A nanobody against a Lentisphaerota acylphosphatase

Target, an acylphosphatase from a Lentisphaerota bacterium (possibly one domain of the protein): MSPKNNVRREVYFSGQVQGVGFRYTVMRLAANREVTGFVRNLPDGRVQMIAEGASGEIDRLLDGIRDAMGGYVQDEETTEASATGEFLTFGVR

Starting nanobody (VHH): DVQLQESGGGLVQAGGSLRLSCAASGSVSSFKHMGWWRQAPGKEREFVARIWKSGSTTLADSVKGRFTISIDSAENTLALQMNRLKPEDTAVYYCFAVGPGVYWGQGTQVTVSS

The predicted pose of the binder on its target:
Amino acid sequence: MSPKNNVRREVYFSGQVQGVGFRYTVMRLAANREVTGFVRNLPDGRVQMIAEGASGEIDRLLDGIRDAMGGYVQDEETTEASATGEFLTFGVR
Amino acid sequence: DVQLQESGGGLVQAGGSLRLSCAASGSVSSFKHMGWWRQAPGKEREFVARIWKSGSTTLADSVKGRFTISIDSAENTLALQMNRLKPEDTAVYYCFAVGPGVYWGQGTQVTVSS
Repeated sequence: MSPKNNVRREVYFSGQVQGVGFRYTVMRLAANREVTGFVRNLPDGRVQMIAEGASGEIDRLLDGIRDAMGGYVQDEETTEASATGEFLTFGVR
Repeated sequence: DVQLQESGGGLVQAGGSLRLSCAASGSVSSFKHMGWWRQAPGKEREFVARIWKSGSTTLADSVKGRFTISIDSAENTLALQMNRLKPEDTAVYYCFAVGPGVYWGQGTQVTVSS
């Protein structure tokens, strides 16, 4: 069985993640990667990211986020599924 | 100004094969990614396949193992090889490309009879 080409990851960031430029940082980092999806603030104070791409590309995006903003992040929760292909770009919502 | 033109659609019996092509007015190697969506009568459009500039691909679960997406740099085209076609693959197939903007072709009809 071949490894998956692309996956979908839904990542929730908790901590001091709103009002600190988090979404802009994620969008800037995603622009340099082969990923699609979006990042948005949630009413409960978390930030939600939906990313689709190869597992390694999403891993590198997450590494970049941790390097840039890790001091603000208390927890990451992740769910993985098959990529849907529904996103053509990566945006802020 | 990017223009995309699909070709290769048609009528085929179940179990058959078709190869769709999408010609681009600019170099296909210049896009971040290209791919195919389809829309069956009375249904929402659905993703079929995507190929990134790196050559990495995504295929919808419904077509994995049957469809292959590729770029032919010599012909400057995106291709979709569709094997073991089923009646449920009947749809208009749209080429897309993403670069400075998002670009779509006009669509090509694929009809698979049982």

Positions are numbered sequentially along each chain, not by an antibody scheme. All structures and binding effects described here were computed, and none was measured.

The site centred on two target loops, R33 to V35 and A83 to T89, bordered by the strand residues N6 and T36 and the helical residues A30 and A31. In the starting model, binder H33, F96, V98, V102 and W104 surrounded target L88, while binder W37, F47 and R50 met target G85 to F87. Binder K32, W52 and S54 covered the other loop, and binder T58 reached target N6. Each step mutated the template, meaning the best binder up to that point.

The first step combined R50Q and K53R in CDR2, and predicted binding was stronger. Binder R50 had hydrogen-bonded to the backbone of target F87, whereas the shorter glutamine only brushed target N6. Position 53 grazed target E34 as either lysine or arginine. These contacts did not explain the gain, and neither mutation could be credited alone. Both entered the template.

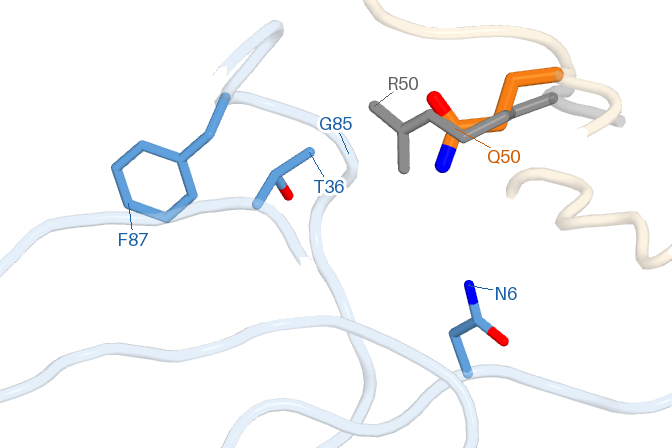
R50Q near target N6, T36, G85 and F87, with the old side chain gray, the new one orange and target residues blue. The close-ups each come from a single predicted structure, whose polar contacts are dashed; the discussion ignores those that don't recur across predictions.

S54R, also in CDR2, was predicted to weaken binding and was set aside. The serine had hydrogen-bonded to target E34 through both its backbone and its side chain. Arginine kept the backbone bond, lay against E34 and formed salt bridges with target E34 and E57. Exposed salt bridges often return little once water is displaced and a long side chain is immobilised, so the compact hydroxyl bond may have been worth more.

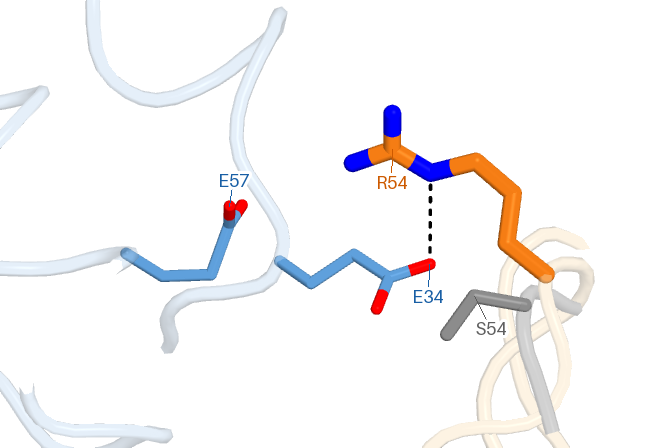
S54R with target E34 and E57.

H33N in CDR1 was expected to hurt, and the template kept its histidine. Asparagine preserved the hydrogen bond to the backbone of target L88 but lost the ring's packing against that leucine. A new bond from binder K32 to the backbone of target A30 did not compensate, which suggested that the packing mattered.

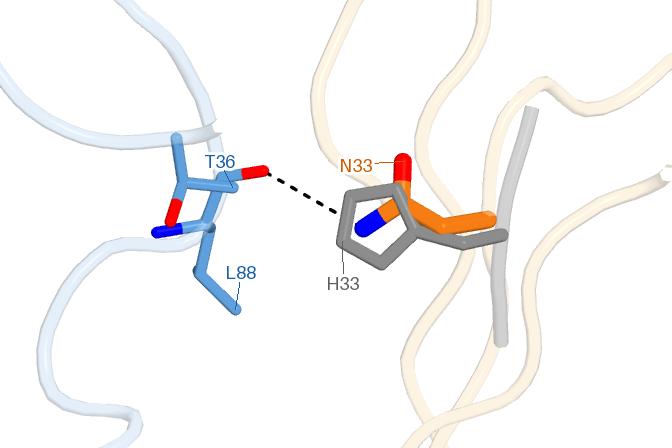
H33N with target T36 and L88.

With S54W in CDR2, predicted binding was far weaker. Serine's hydrogen bonding to target E34 gave way to a complex that could not be modelled reliably. A bulky indole was probably a poor substitute for a small hydroxyl beside the carboxylate, and the mutation was dropped.

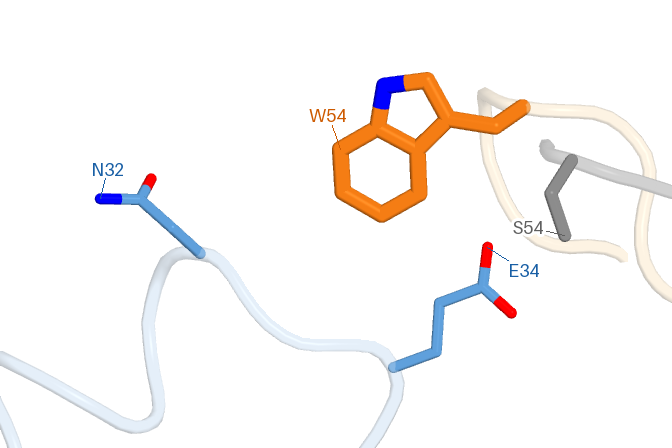
S54W with target N32 and E34.

T58L in CDR2 was predicted to strengthen binding. Threonine had both hydrogen-bonded to target N6 and rested against it. Leucine gave up the bond, stayed against N6 and also reached target A83. Covering more nonpolar surface apparently outweighed the polar contact, and L58 was carried forward.

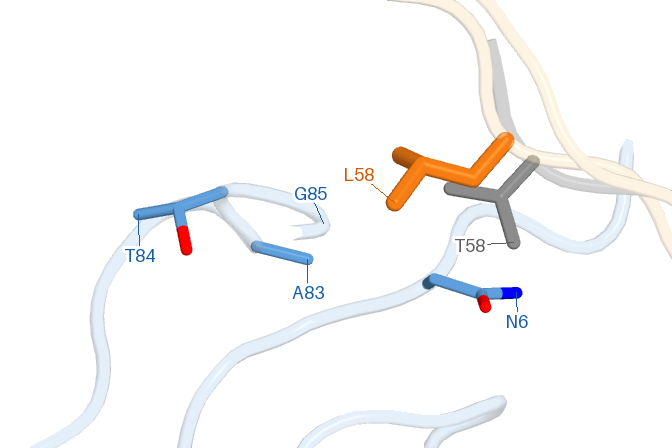
T58L with target N6, A83, T84 and G85.

The next step paired S56E in CDR2 with V98P in CDR3, and it was expected to hurt badly. In the template, S56 hydrogen-bonded to target N6 and V98 lay against target L88, but the variant had no dependable placement. Glutamate may have been too long for the serine's role, or proline may have distorted CDR3. The effects could not be separated, and neither mutation was kept.

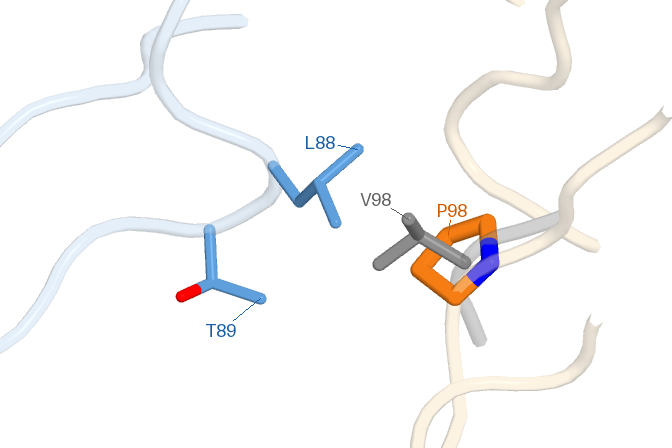
V98P with target L88 and T89, the variant overlaid on the template's pose.

K32H in CDR1, Q50G and R53Q in CDR2, and F96M in CDR3 together made predicted binding much weaker. They replaced the lysine that bonded to the backbone of target A31 and R33, two residues lightly touching target N6 and E34, and a ring beside target L88. The variant's position on the target was uncertain, so no single cause could be identified, and the set was discarded.

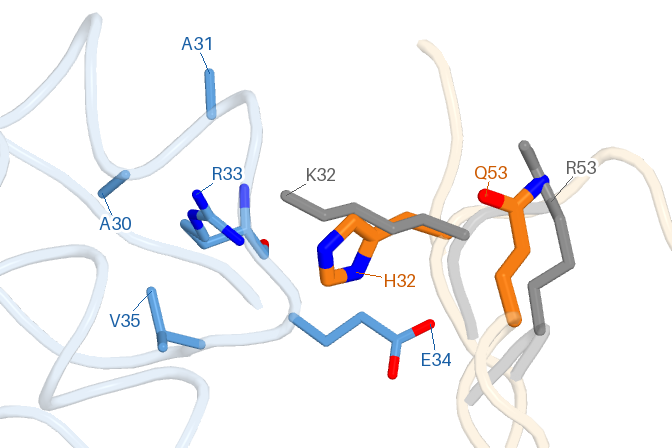
K32H and R53Q with target A30, A31, R33, E34 and V35, the variant overlaid on the template's pose.

S29L in CDR1 left predicted binding essentially unchanged. Neither serine nor leucine touched the target consistently, so the added hydrophobic surface had no evident partner. The template stayed as it was.

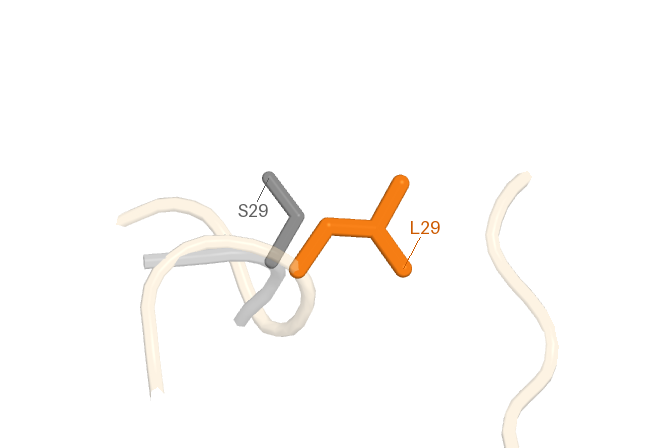
S29L, with no target residue near enough to show.

P100S in CDR3 was likewise expected to make little difference and was not adopted. The position stayed clear of the target with either residue. Binder K32 picked up a bond to the backbone of target A30, without apparent benefit.

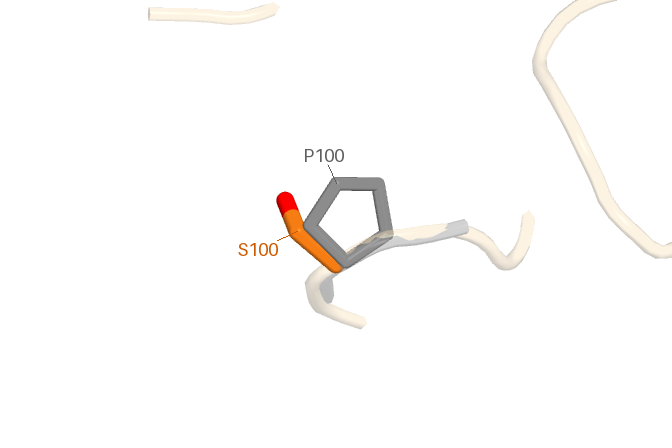
P100S, with no target residue within drawing range.

H33F in CDR1 was predicted to weaken binding sharply and was rejected. Histidine had both packed against target L88 and bonded to its backbone, while the phenylalanine variant yielded no trustworthy complex. Phenylalanine offers a ring without a hydrogen-bonding group, and asparagine had offered the reverse. Together they suggested that this position needed both features in a side chain of modest size.

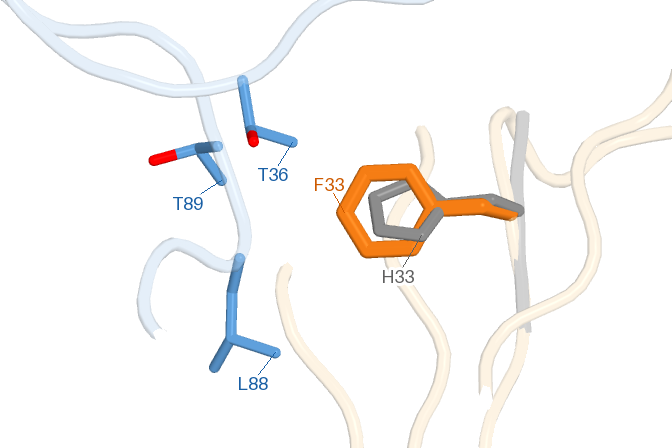
H33F with target T36, L88 and T89, the variant overlaid on the template's pose.

Predicted binding was weaker with V102A in CDR3, so valine stayed. It had rested against target L88, which alanine scarcely reached, and binder H33 also lost its packing there. Trimming one side chain seemed to loosen the wider cluster around the leucine.

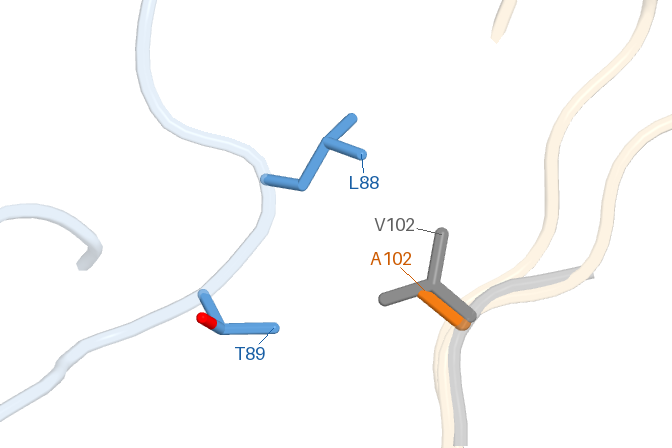
V102A with target L88 and T89.

S29L in CDR1, G55L and T57I in CDR2, and F96V in CDR3 were jointly expected to help, and all entered the template. Positions 29 and 55 remained out of steady contact, while I57 grazed target K4 as well as the N6 that threonine had brushed. V96 still lay against target L88, and binder W37 gained packing there as V102 lost it. A better fit around the leucine was one possible cause, but the gain could not be assigned to one mutation. S29L had earlier been neutral alone.

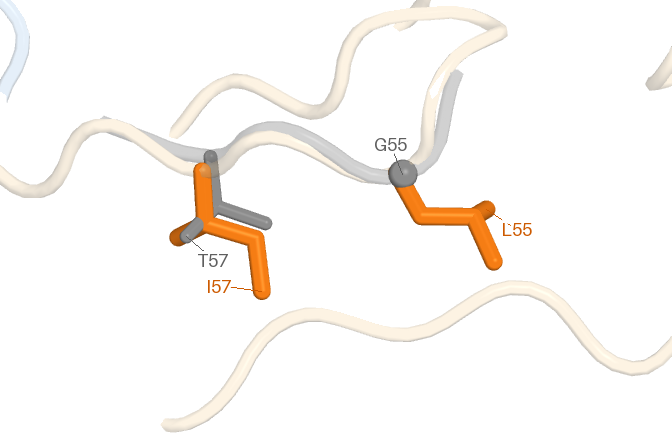
T57I and G55L, with no target residue close enough to appear.

Reverting the CDR2 arginine with R53K had no clear effect on predicted binding, and the template retained R53. Both basic residues only skimmed target E34, and they appeared interchangeable. Binder V102 regained its packing against target L88, to no evident advantage.

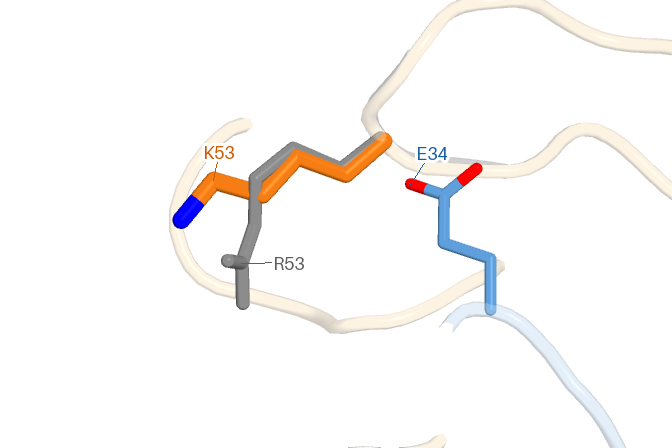
R53K with target E34.

R53I in CDR2 with V98I in CDR3 was predicted to weaken binding, and neither was retained. I53 still grazed target E34 and I98 still met target L88, but binder H33 lost its packing against that leucine. The larger residue at 98 may have crowded the histidine, although removing a positive charge near E34 could also have contributed.

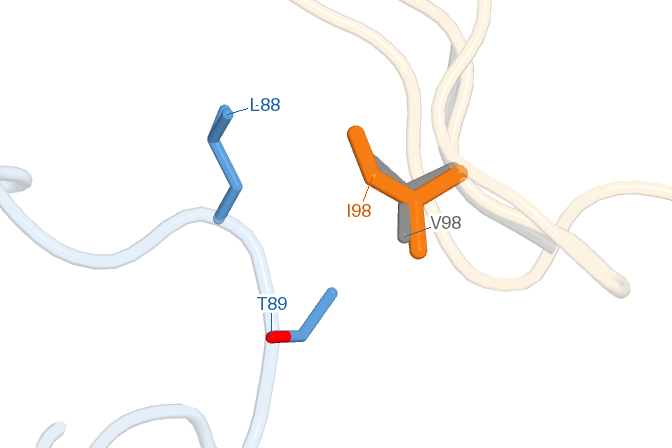
V98I with target L88 and T89.

K32W in CDR1 was expected to hurt and was left out. Lysine had bonded to the backbone of target A31 and R33, whereas tryptophan made no lasting contact. A flexible side chain ending in an amine is well suited to exposed backbone carbonyls, which a rigid indole probably could not reach in the same way.

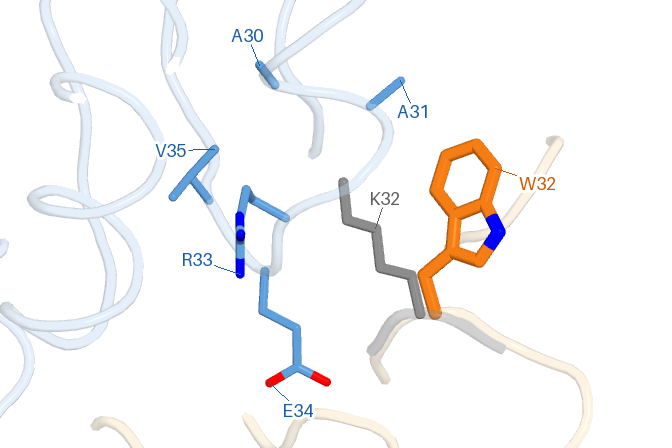
K32W with target A30, A31, R33, E34 and V35.

S54R was then tried with I57V, both in CDR2, and predicted binding was weaker. Arginine kept the backbone bond to target E34, leaned against it and formed a salt bridge with target E57, but serine's side-chain bond was gone. Position 57 stayed marginal, brushing target N5 and N6 in place of K4 and N6. Since S54R had been unfavourable alone, it was the likelier cause. The template was unchanged.

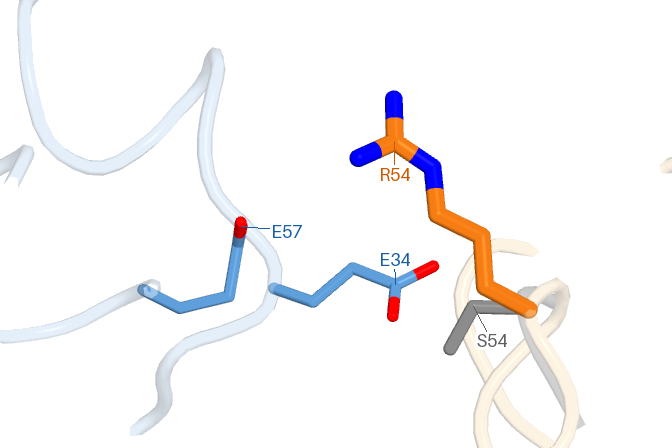
S54R with target E34 and E57.

K32T in CDR1, together with S54A, S56D and L58N in CDR2, was predicted to weaken binding greatly. The replaced side chains had bonded to target A31, R33, E34 and N6 and covered target A83, and the variant could not be placed with confidence. Altering so many supports at once plausibly undid the interface, though their shares were unknown. None was carried forward.

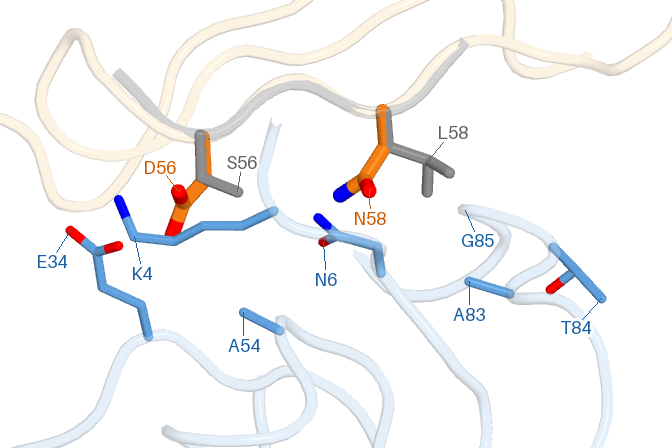
L58N and S56D with target K4, N6, E34, A54, A83, T84 and G85, the variant overlaid on the template's pose.

Q50R restored the starting residue in CDR2, and predicted binding was stronger. Glutamine had only brushed target F87 in this template. Arginine lay along target G85 and hydrogen-bonded to the backbone of both G85 and F87, probably because its length and guanidinium donors suited that loop's carbonyls. It joined the template. The result cast doubt on R50Q as the source of the first step's gain, although the surrounding residues had since changed.

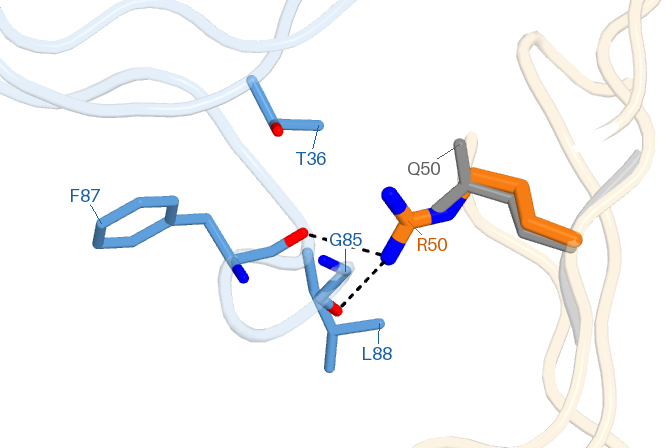
Q50R with target T36, G85, F87 and L88.

R53G and S54Y in CDR2 were expected to hurt severely and were not kept. Neither new residue held a contact with the target, so both arginine's light touch and serine's hydrogen bonding to target E34 disappeared. This matched the other bulky replacements at 54, though glycine may also have loosened the loop.

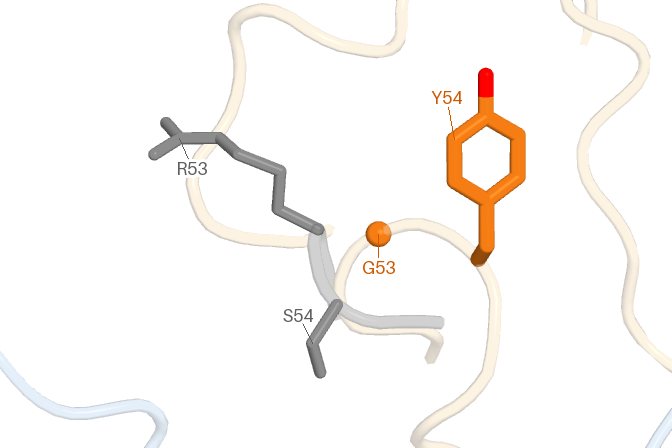
S54Y and R53G, with the template binder overlaid on the variant's pose and no target residue near enough to show.

The best design overall was the template after Q50R, which differed from the start by S29L, K53R, G55L, T57I, T58L and F96V. Its predicted binding was far stronger than that of the starting nanobody, and its interface was modelled with confidence.

Final design: DVQLQESGGGLVQAGGSLRLSCAASGSVLSFKHMGWWRQAPGKEREFVARIWRSLSILLADSVKGRFTISIDSAENTLALQMNRLKPEDTAVYYCVAVGPGVYWGQGTQVTVSS

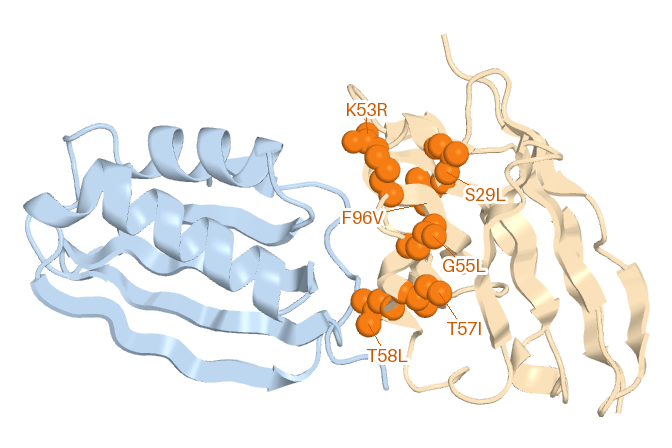
The final complex, with the target pale blue, the binder pale orange and side chains that differ from the start as orange spheres.

The predictions favoured a binder that enclosed target L88 with nonpolar side chains, supplied here by W37, V96, V98 and W104, with valine preferred to alanine at nearby 102. Histidine at binder 33 provided both packing and a backbone hydrogen bond, and predicted binding was weaker whenever that packing was lost. They also favoured long, basic donors facing the target's backbone, with binder K32 at target A30, A31 and R33, and binder R50 at target G85 and F87. Target E34 was best served by serine at binder 54, and the patch at target N6 and A83 by leucine at binder 58. Binder S56 bonded to target N6 but was never varied alone, and binder F47 and W52, which covered target G85 and E34 to T36 respectively, went untested.

The predictions argued against large residues at binder 54, even one offering salt bridges, and against tryptophan at 32, asparagine or phenylalanine at 33, and changing several contact residues at once. Binder positions 29 and 100 tolerated the substitutions tried, and 53 accepted either lysine or arginine.